# Mutating a minibinder against a DhaL domain-containing protein

The target is a DhaL domain-containing protein from the Terrabacteria group.

Target sequence: MSETVNAATLIAILKETAAGWSRHSDEIRQLDAIVGDGDMGVTVELGSKAMIDYLANPAEEDIGKLLMKCGMQVNKASPSTFGTLLASAFMEAGKAALGRKEIGVKDLSLLGQGAIDGVKKRGKAEVGEKTMIDSLVPAVGAFQHTLTKGADAKMAIEAAIKAAKAGMEATVKMKAKFSRASYRQDGGIGVQDAGATAMYYLIEAFGRSLAAYV

Starting minibinder: EEESIRSLRRIIERLERLFDKVEEAFDKVTNDEEADEVIELFFALLFALMELQEMLKREERRR

All structures and outcomes described here come from model predictions, not from experiments.

## Variant 1: Q53L

Q53L, in the binder's second helix, is predicted to be tolerated, with no real gain or loss. The glutamine only grazes target P79, whereas leucine rests against loop residues P79 and S80. Binder L49 also reaches P79, but binder E40 loses its salt bridge to target K121, among other shifts. The added nonpolar contact brings no net benefit, and the starting design remains the parent sequence.

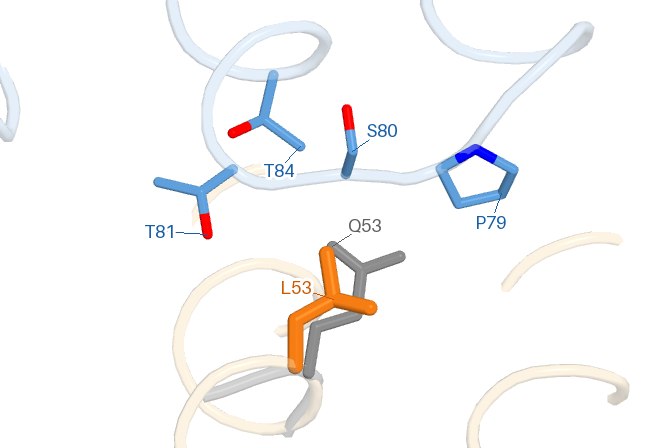
Q53L beside target P79, S80, T81 and T84, with the old binder laid onto the new pose, the old side chain gray, the new one orange and target residues blue. The close-ups each come from a single predicted structure, whose polar contacts are dashed; only those that persist from model to model count as bonds in the text.

## Variant 2: D27P

D27P is predicted to be severely damaging. In the parent sequence, this first-helix aspartate forms a salt bridge with target K69 and a backbone hydrogen bond with K65, despite lying near the like-charged E60. The variant has no reliable binding pose. Proline removes the charge and lacks the amide hydrogen a helix needs, and either could be responsible. D27 stays.

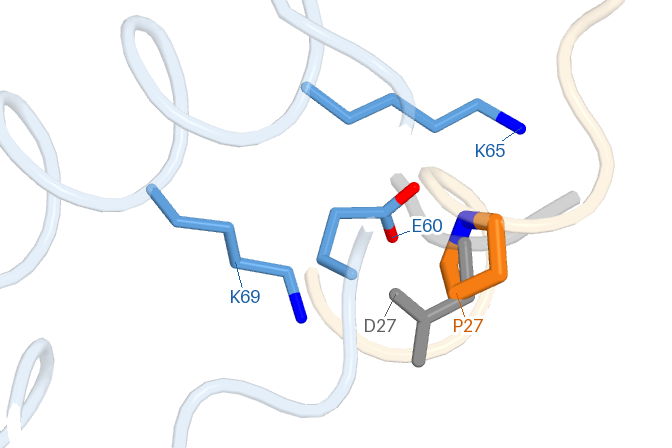
D27P with target E60, K65 and K69.

## Variant 3: Q53K

Q53K is predicted to be neutral. The lysine makes no lasting contact with the target, giving up the glutamine's light touch on P79. Since neither leucine nor lysine changes the outcome, position 53 seems to contribute little. The parent sequence is unchanged.

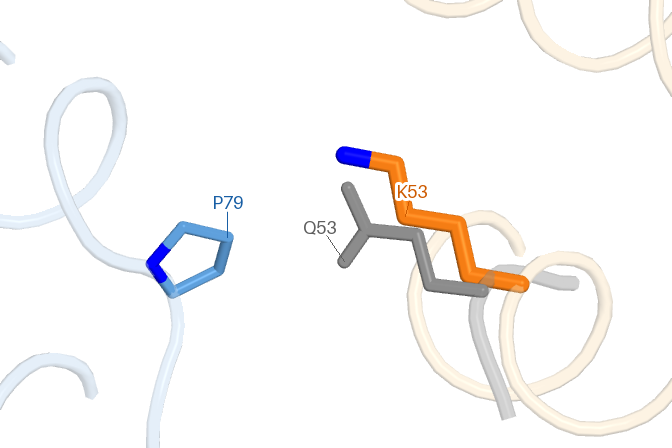
Q53K near target P79.

## Variant 4: E3S and F26L

Together, E3S and F26L are predicted to be advantageous. Both lie in the first helix, where position 3 makes no stable target contact before or after. F26 sits against target M68, M72 and M91; the smaller leucine keeps M68 and M72, leaves M91 and picks up K69. Binder I39 now reaches M68, while binder D20 loses its salt bridge to target K76.

Leucine may fit this methionine-rich surface more comfortably, but neither mutation is tested alone, so the credit cannot be assigned. Both enter the parent sequence.

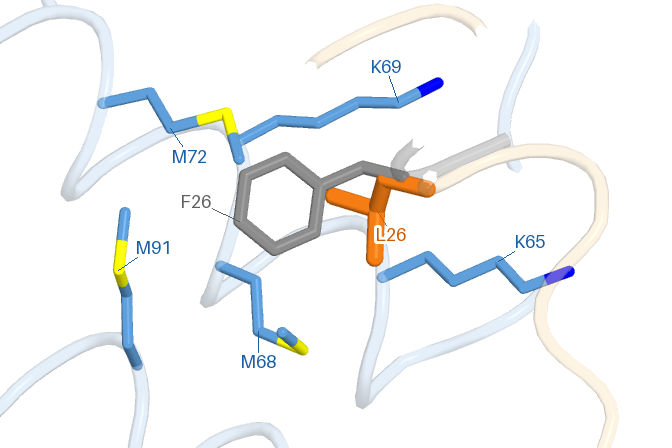
F26L among target K65, M68, K69, M72 and M91.

## Variant 5: V29S

The prediction for V29S, in the loop between the binder's helices, is that it is damaging. Serine keeps the valine's backbone hydrogen bond to target K65, so that bond does not explain the decline. Valine lies against target L98 in the starting design, and a small polar side chain may cover that leucine less well. V29 is retained.

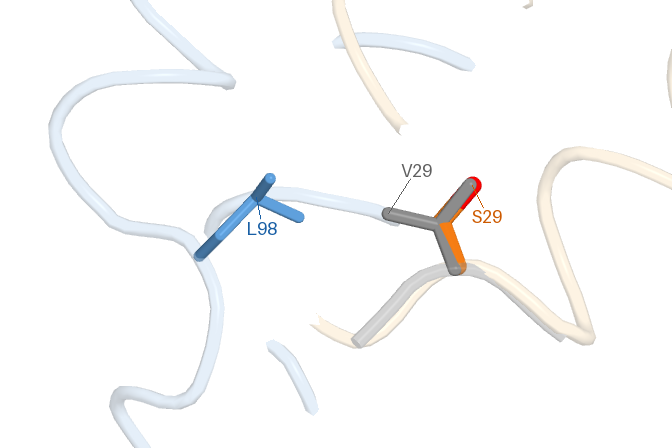
V29S beside target L98.

## Variant 6: I39D

I39D, in the second helix, is predicted to be advantageous. The isoleucine makes nonpolar contacts with target M68 and M91. Aspartate gives up M68, lies against M91 and K95, and forms salt bridges with K95, K121 and R122. Elsewhere, binder D20 regains target K76, and binder L46 shifts from N75 to P79.

The cluster of positive charges probably repays both the lost hydrophobic contact and the aspartate's closeness to target E92. I39D joins the parent sequence.

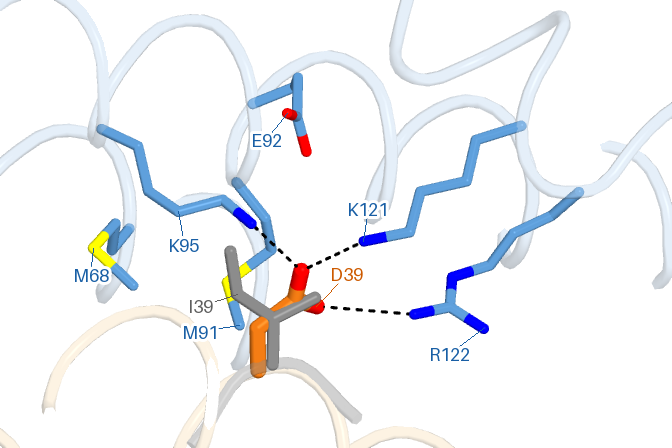
I39D among target M68, M91, E92, K95, K121 and R122.

## Variant 7: F43L

F43L is predicted to be strongly damaging. The phenylalanine projects from the second helix onto target T84, A87, S88, M91 and R122, and with leucine the binder finds no convincing pose. Small target side chains such as alanine and serine leave room for a broad ring, which leucine probably cannot replace despite being hydrophobic. F43 stays.

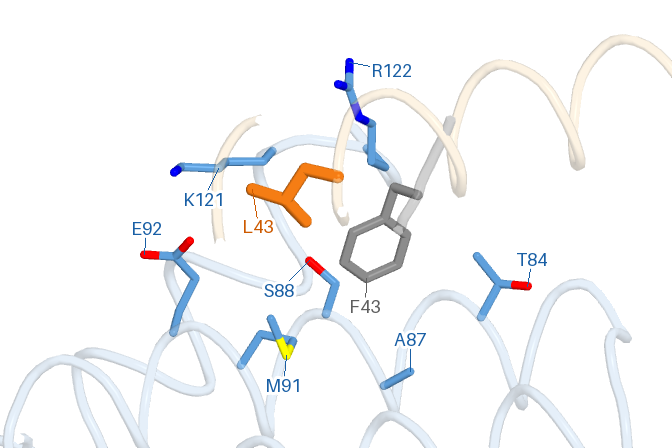
F43L with target T84, A87, S88, M91, E92, K121 and R122.

## Variant 8: D27W and F43M

Combining D27W with F43M is predicted to be highly damaging. No dependable pose remains. Tryptophan removes the acid that pairs with target K69, while methionine puts a flexible chain where the ring meets T84, A87, S88, M91 and R122. Each position has already proved sensitive on its own, so either mutation or both could be responsible. Neither is kept.

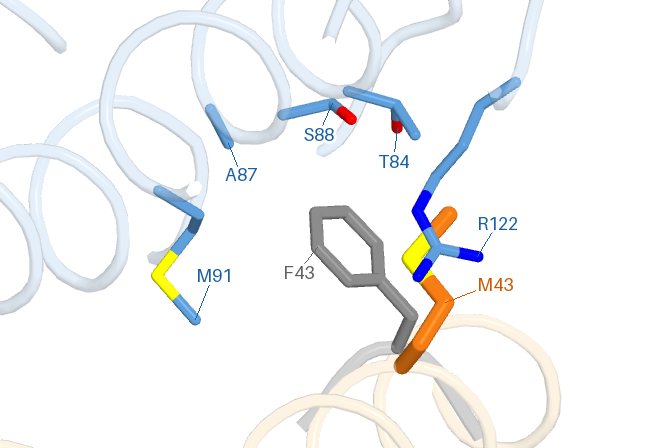
F43M, with the variant laid onto the earlier design's pose, beside target T84, A87, S88, M91 and R122.

## Variant 9: N31D and D36E

The pair N31D and D36E is predicted to be tolerated, without improvement. Loop position 31 only brushes target L98 with either side chain. In the second helix, the longer glutamate preserves D36's salt bridge to target K95 and adds one to K121, but also comes close to the negative E92. Attraction and repulsion may cancel. The parent sequence keeps N31 and D36.

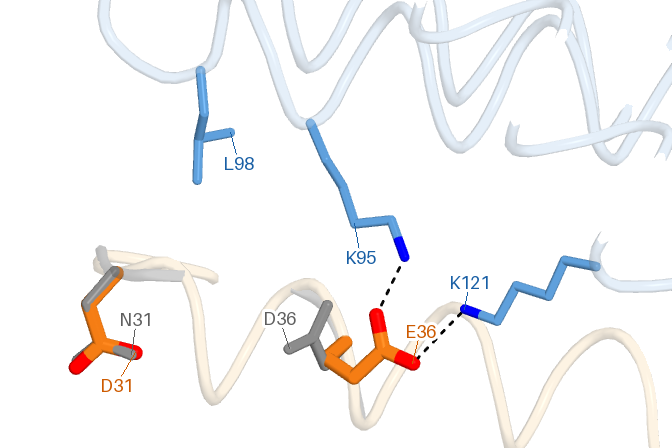
D36E and N31D with target K95, L98 and K121.

## Variant 10: Q53Y

Q53Y is predicted to be damaging. In the current parent sequence the glutamine rests on target P79, and tyrosine does the same, while the distant salt bridge between binder D20 and target K76 disappears. The contacts offer no clear explanation, since variant 4 improves while losing that same bridge. A bulky ring may be harder to accommodate here than leucine or lysine. Q53 stays.

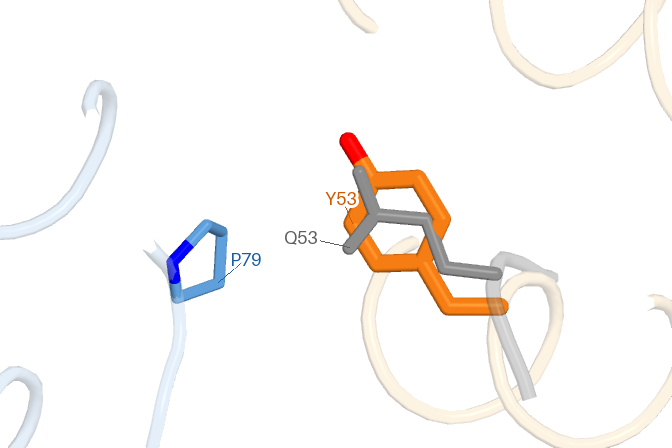
Q53Y beside target P79.

## Variant 11: L26E

For L26E, the predicted effect is severely damaging. The leucine nestles among target K65, M68, K69 and M72, and with glutamate no trustworthy pose emerges. The nearby lysines might seem to invite an acid, but this position also covers methionines, where burying a charge is probably costly. That fits both phenylalanine and leucine being accepted here. L26 is retained.

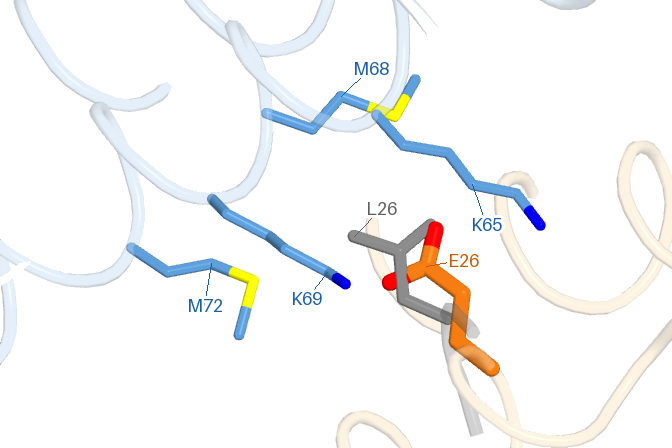
L26E among target K65, M68, K69 and M72.

## Variant 12: D36V

D36V is predicted to be very damaging. The aspartate's salt bridge to target K95 gives way to a glancing contact from valine. Binder L26 also loses target K65 and binder M50 loses P79, although L46 regains N75. Given that glutamate is tolerated in variant 9, the negative charge is probably what matters at position 36. D36 stays.

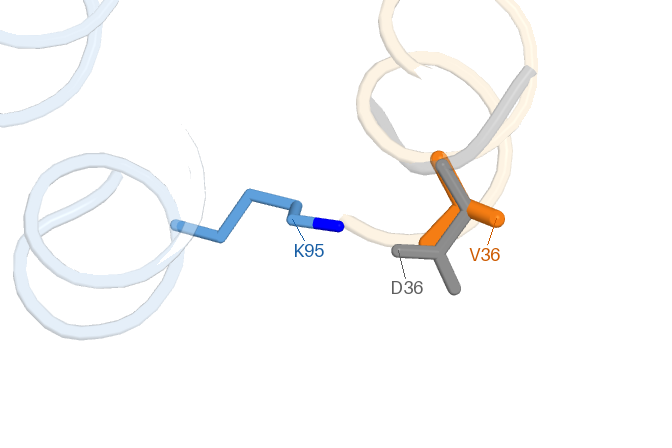
D36V beside target K95.

## Variant 13: A35N and L46A

A35N with L46A is predicted to be strongly damaging. In the parent sequence, these second-helix residues touch different areas: A35 lies against target K95, and L46 against P79 and T84. The variant has no credible pose. Asparagine is larger and less helix-friendly than alanine, and shortening L46 removes nonpolar surface, but their effects cannot be separated. Both are dropped.

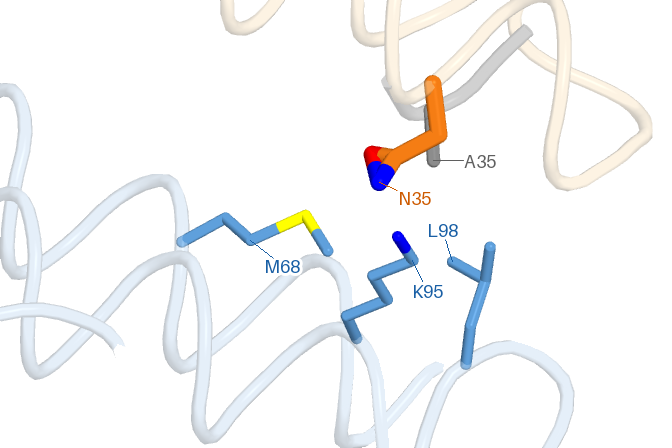
A35N with target M68, K95 and L98.

## Variant 14: F43S

F43S is predicted to be severely damaging. Serine is too short to span the ring's contacts with target T84, A87, S88, M91 and R122, and the binder no longer docks convincingly. Alongside the leucine result, and the methionine result in a double mutant, this suggests a need for a large, flat hydrophobic group. F43 remains.

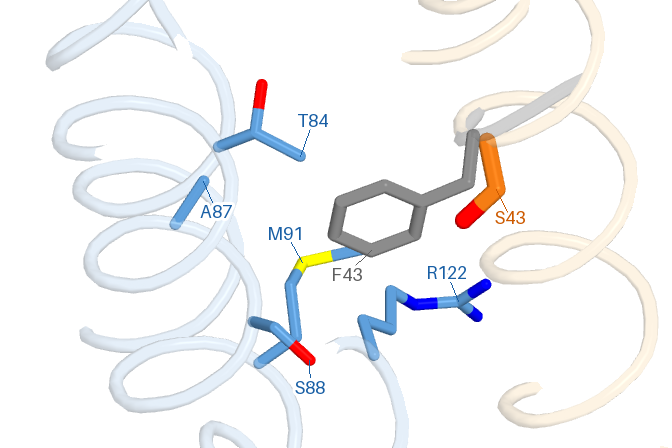
F43S, with the variant laid onto the earlier design's pose, beside target T84, A87, S88, M91 and R122.

## Variant 15: A35P

The mutation A35P is predicted to be highly damaging. The alanine lies against target K95 early in the second helix, and with proline the modelled pose is unreliable. Proline may crowd the target or distort the segment that presents the binder's D36 and D39. A small, helix-favoring residue seems to suit this spot, in line with variant 13. A35 stays.

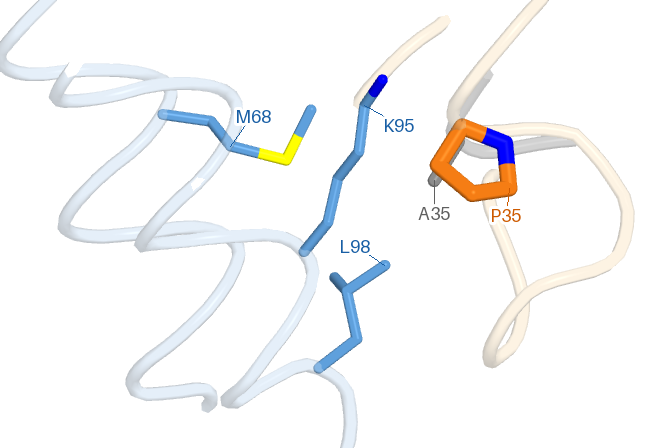
A35P with target M68, K95 and L98.

## Variant 16: F42W and F47T

Made together in the second helix, F42W and F47T are predicted to be strongly damaging. Tryptophan keeps F42's contacts with target M72 and M91 and extends to N75, A87 and S88. Meanwhile, binder F43 loses A87 and S88, and binder E23 no longer rests on M72. Threonine at 47 gives up the phenylalanine's contact with target T84.

The larger ring may displace F43, but the loss of F47 could matter as well. Neither mutation is carried forward.

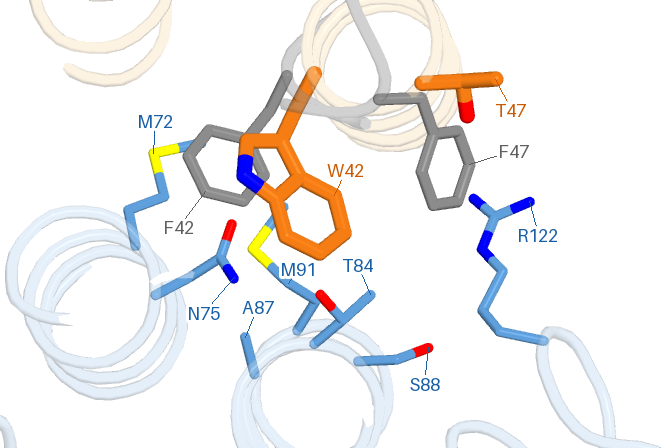
F42W and F47T with target M72, N75, T84, A87, S88, M91 and R122.

## Variant 17: L46M

L46M is predicted to be advantageous. Leucine touches target P79 and T84, whereas methionine keeps P79 and trades T84 for N75. Binder F42 gains contacts with N75 and K76, although binder D20 loses its bridge to K76 and E23 comes off M72. A longer, unbranched hydrophobic chain may follow this helix-to-loop junction of the target more closely. L46M enters the parent sequence.

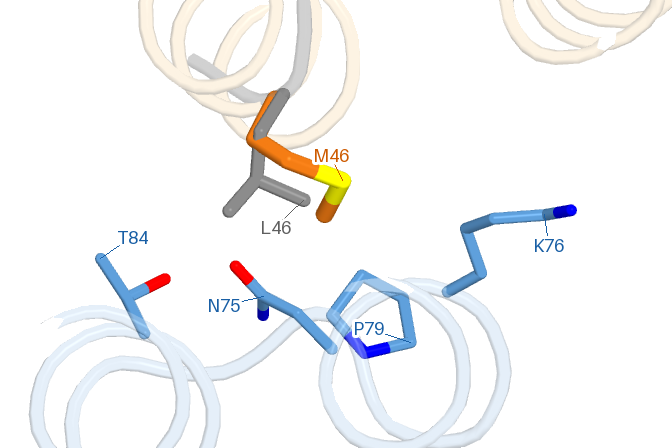
L46M with target N75, K76, P79 and T84.

## Variant 18: D39R

D39R is predicted to be severely damaging. The aspartate lies against target M91 and pairs with K95, K121 and R122; with arginine, no well-defined pose remains. A bulky positive side chain is probably repelled by that cluster, even with target E92 nearby. This fits the order at position 39: aspartate ahead of neutral isoleucine, and arginine far behind. D39 stays.

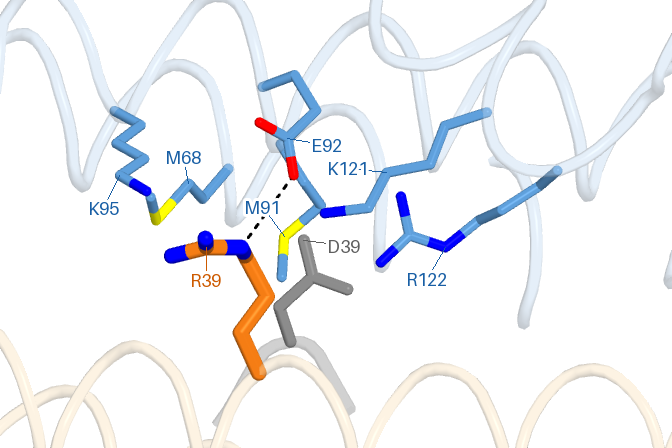
D39R among target M68, M91, E92, K95, K121 and R122.

## The final design

The best design carries E3S, F26L, I39D and L46M. It is predicted to be far better than the start, and its interface is modelled with confidence.

Final sequence: EESSIRSLRRIIERLERLFDKVEEALDKVTNDEEADEVDELFFALMFALMELQEMLKREERRR

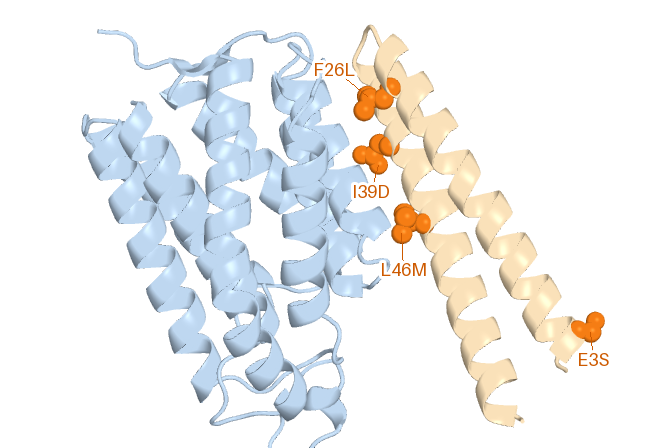
The whole final complex, with the target pale blue, the binder pale orange and the side chains that differ from the start as orange spheres.

## What the predictions favor against this target

The predictions favor a hydrophobic center on the binder. F43 spans target T84, A87, S88, M91 and R122, and no tested replacement preserves the pose. Binder F42 covers target M72, N75, K76 and M91. Leucine appears to suit position 26, against target M68 and M72, and methionine suits position 46, against N75 and P79.

Around this center, they favor acids facing the target's positive charges. Binder D36, D39 and E40 engage the cluster of K95, K121 and R122, while D27 pairs with K69 and E23 with K76. The last contact and that of E40 are not tested directly by mutation. Valine at 29 and alanine at 35 are worth keeping, whereas position 53 offers no gain with any residue tried.

The predictions argue against proline at 27 or 35, an acid at 26, serine at 29, loss of the acid at 36, a positive charge at 39, smaller side chains at 43 and tyrosine at 53. Tryptophan at 42, threonine at 47 and alanine at 46 are also suspect, though each is seen only alongside another mutation.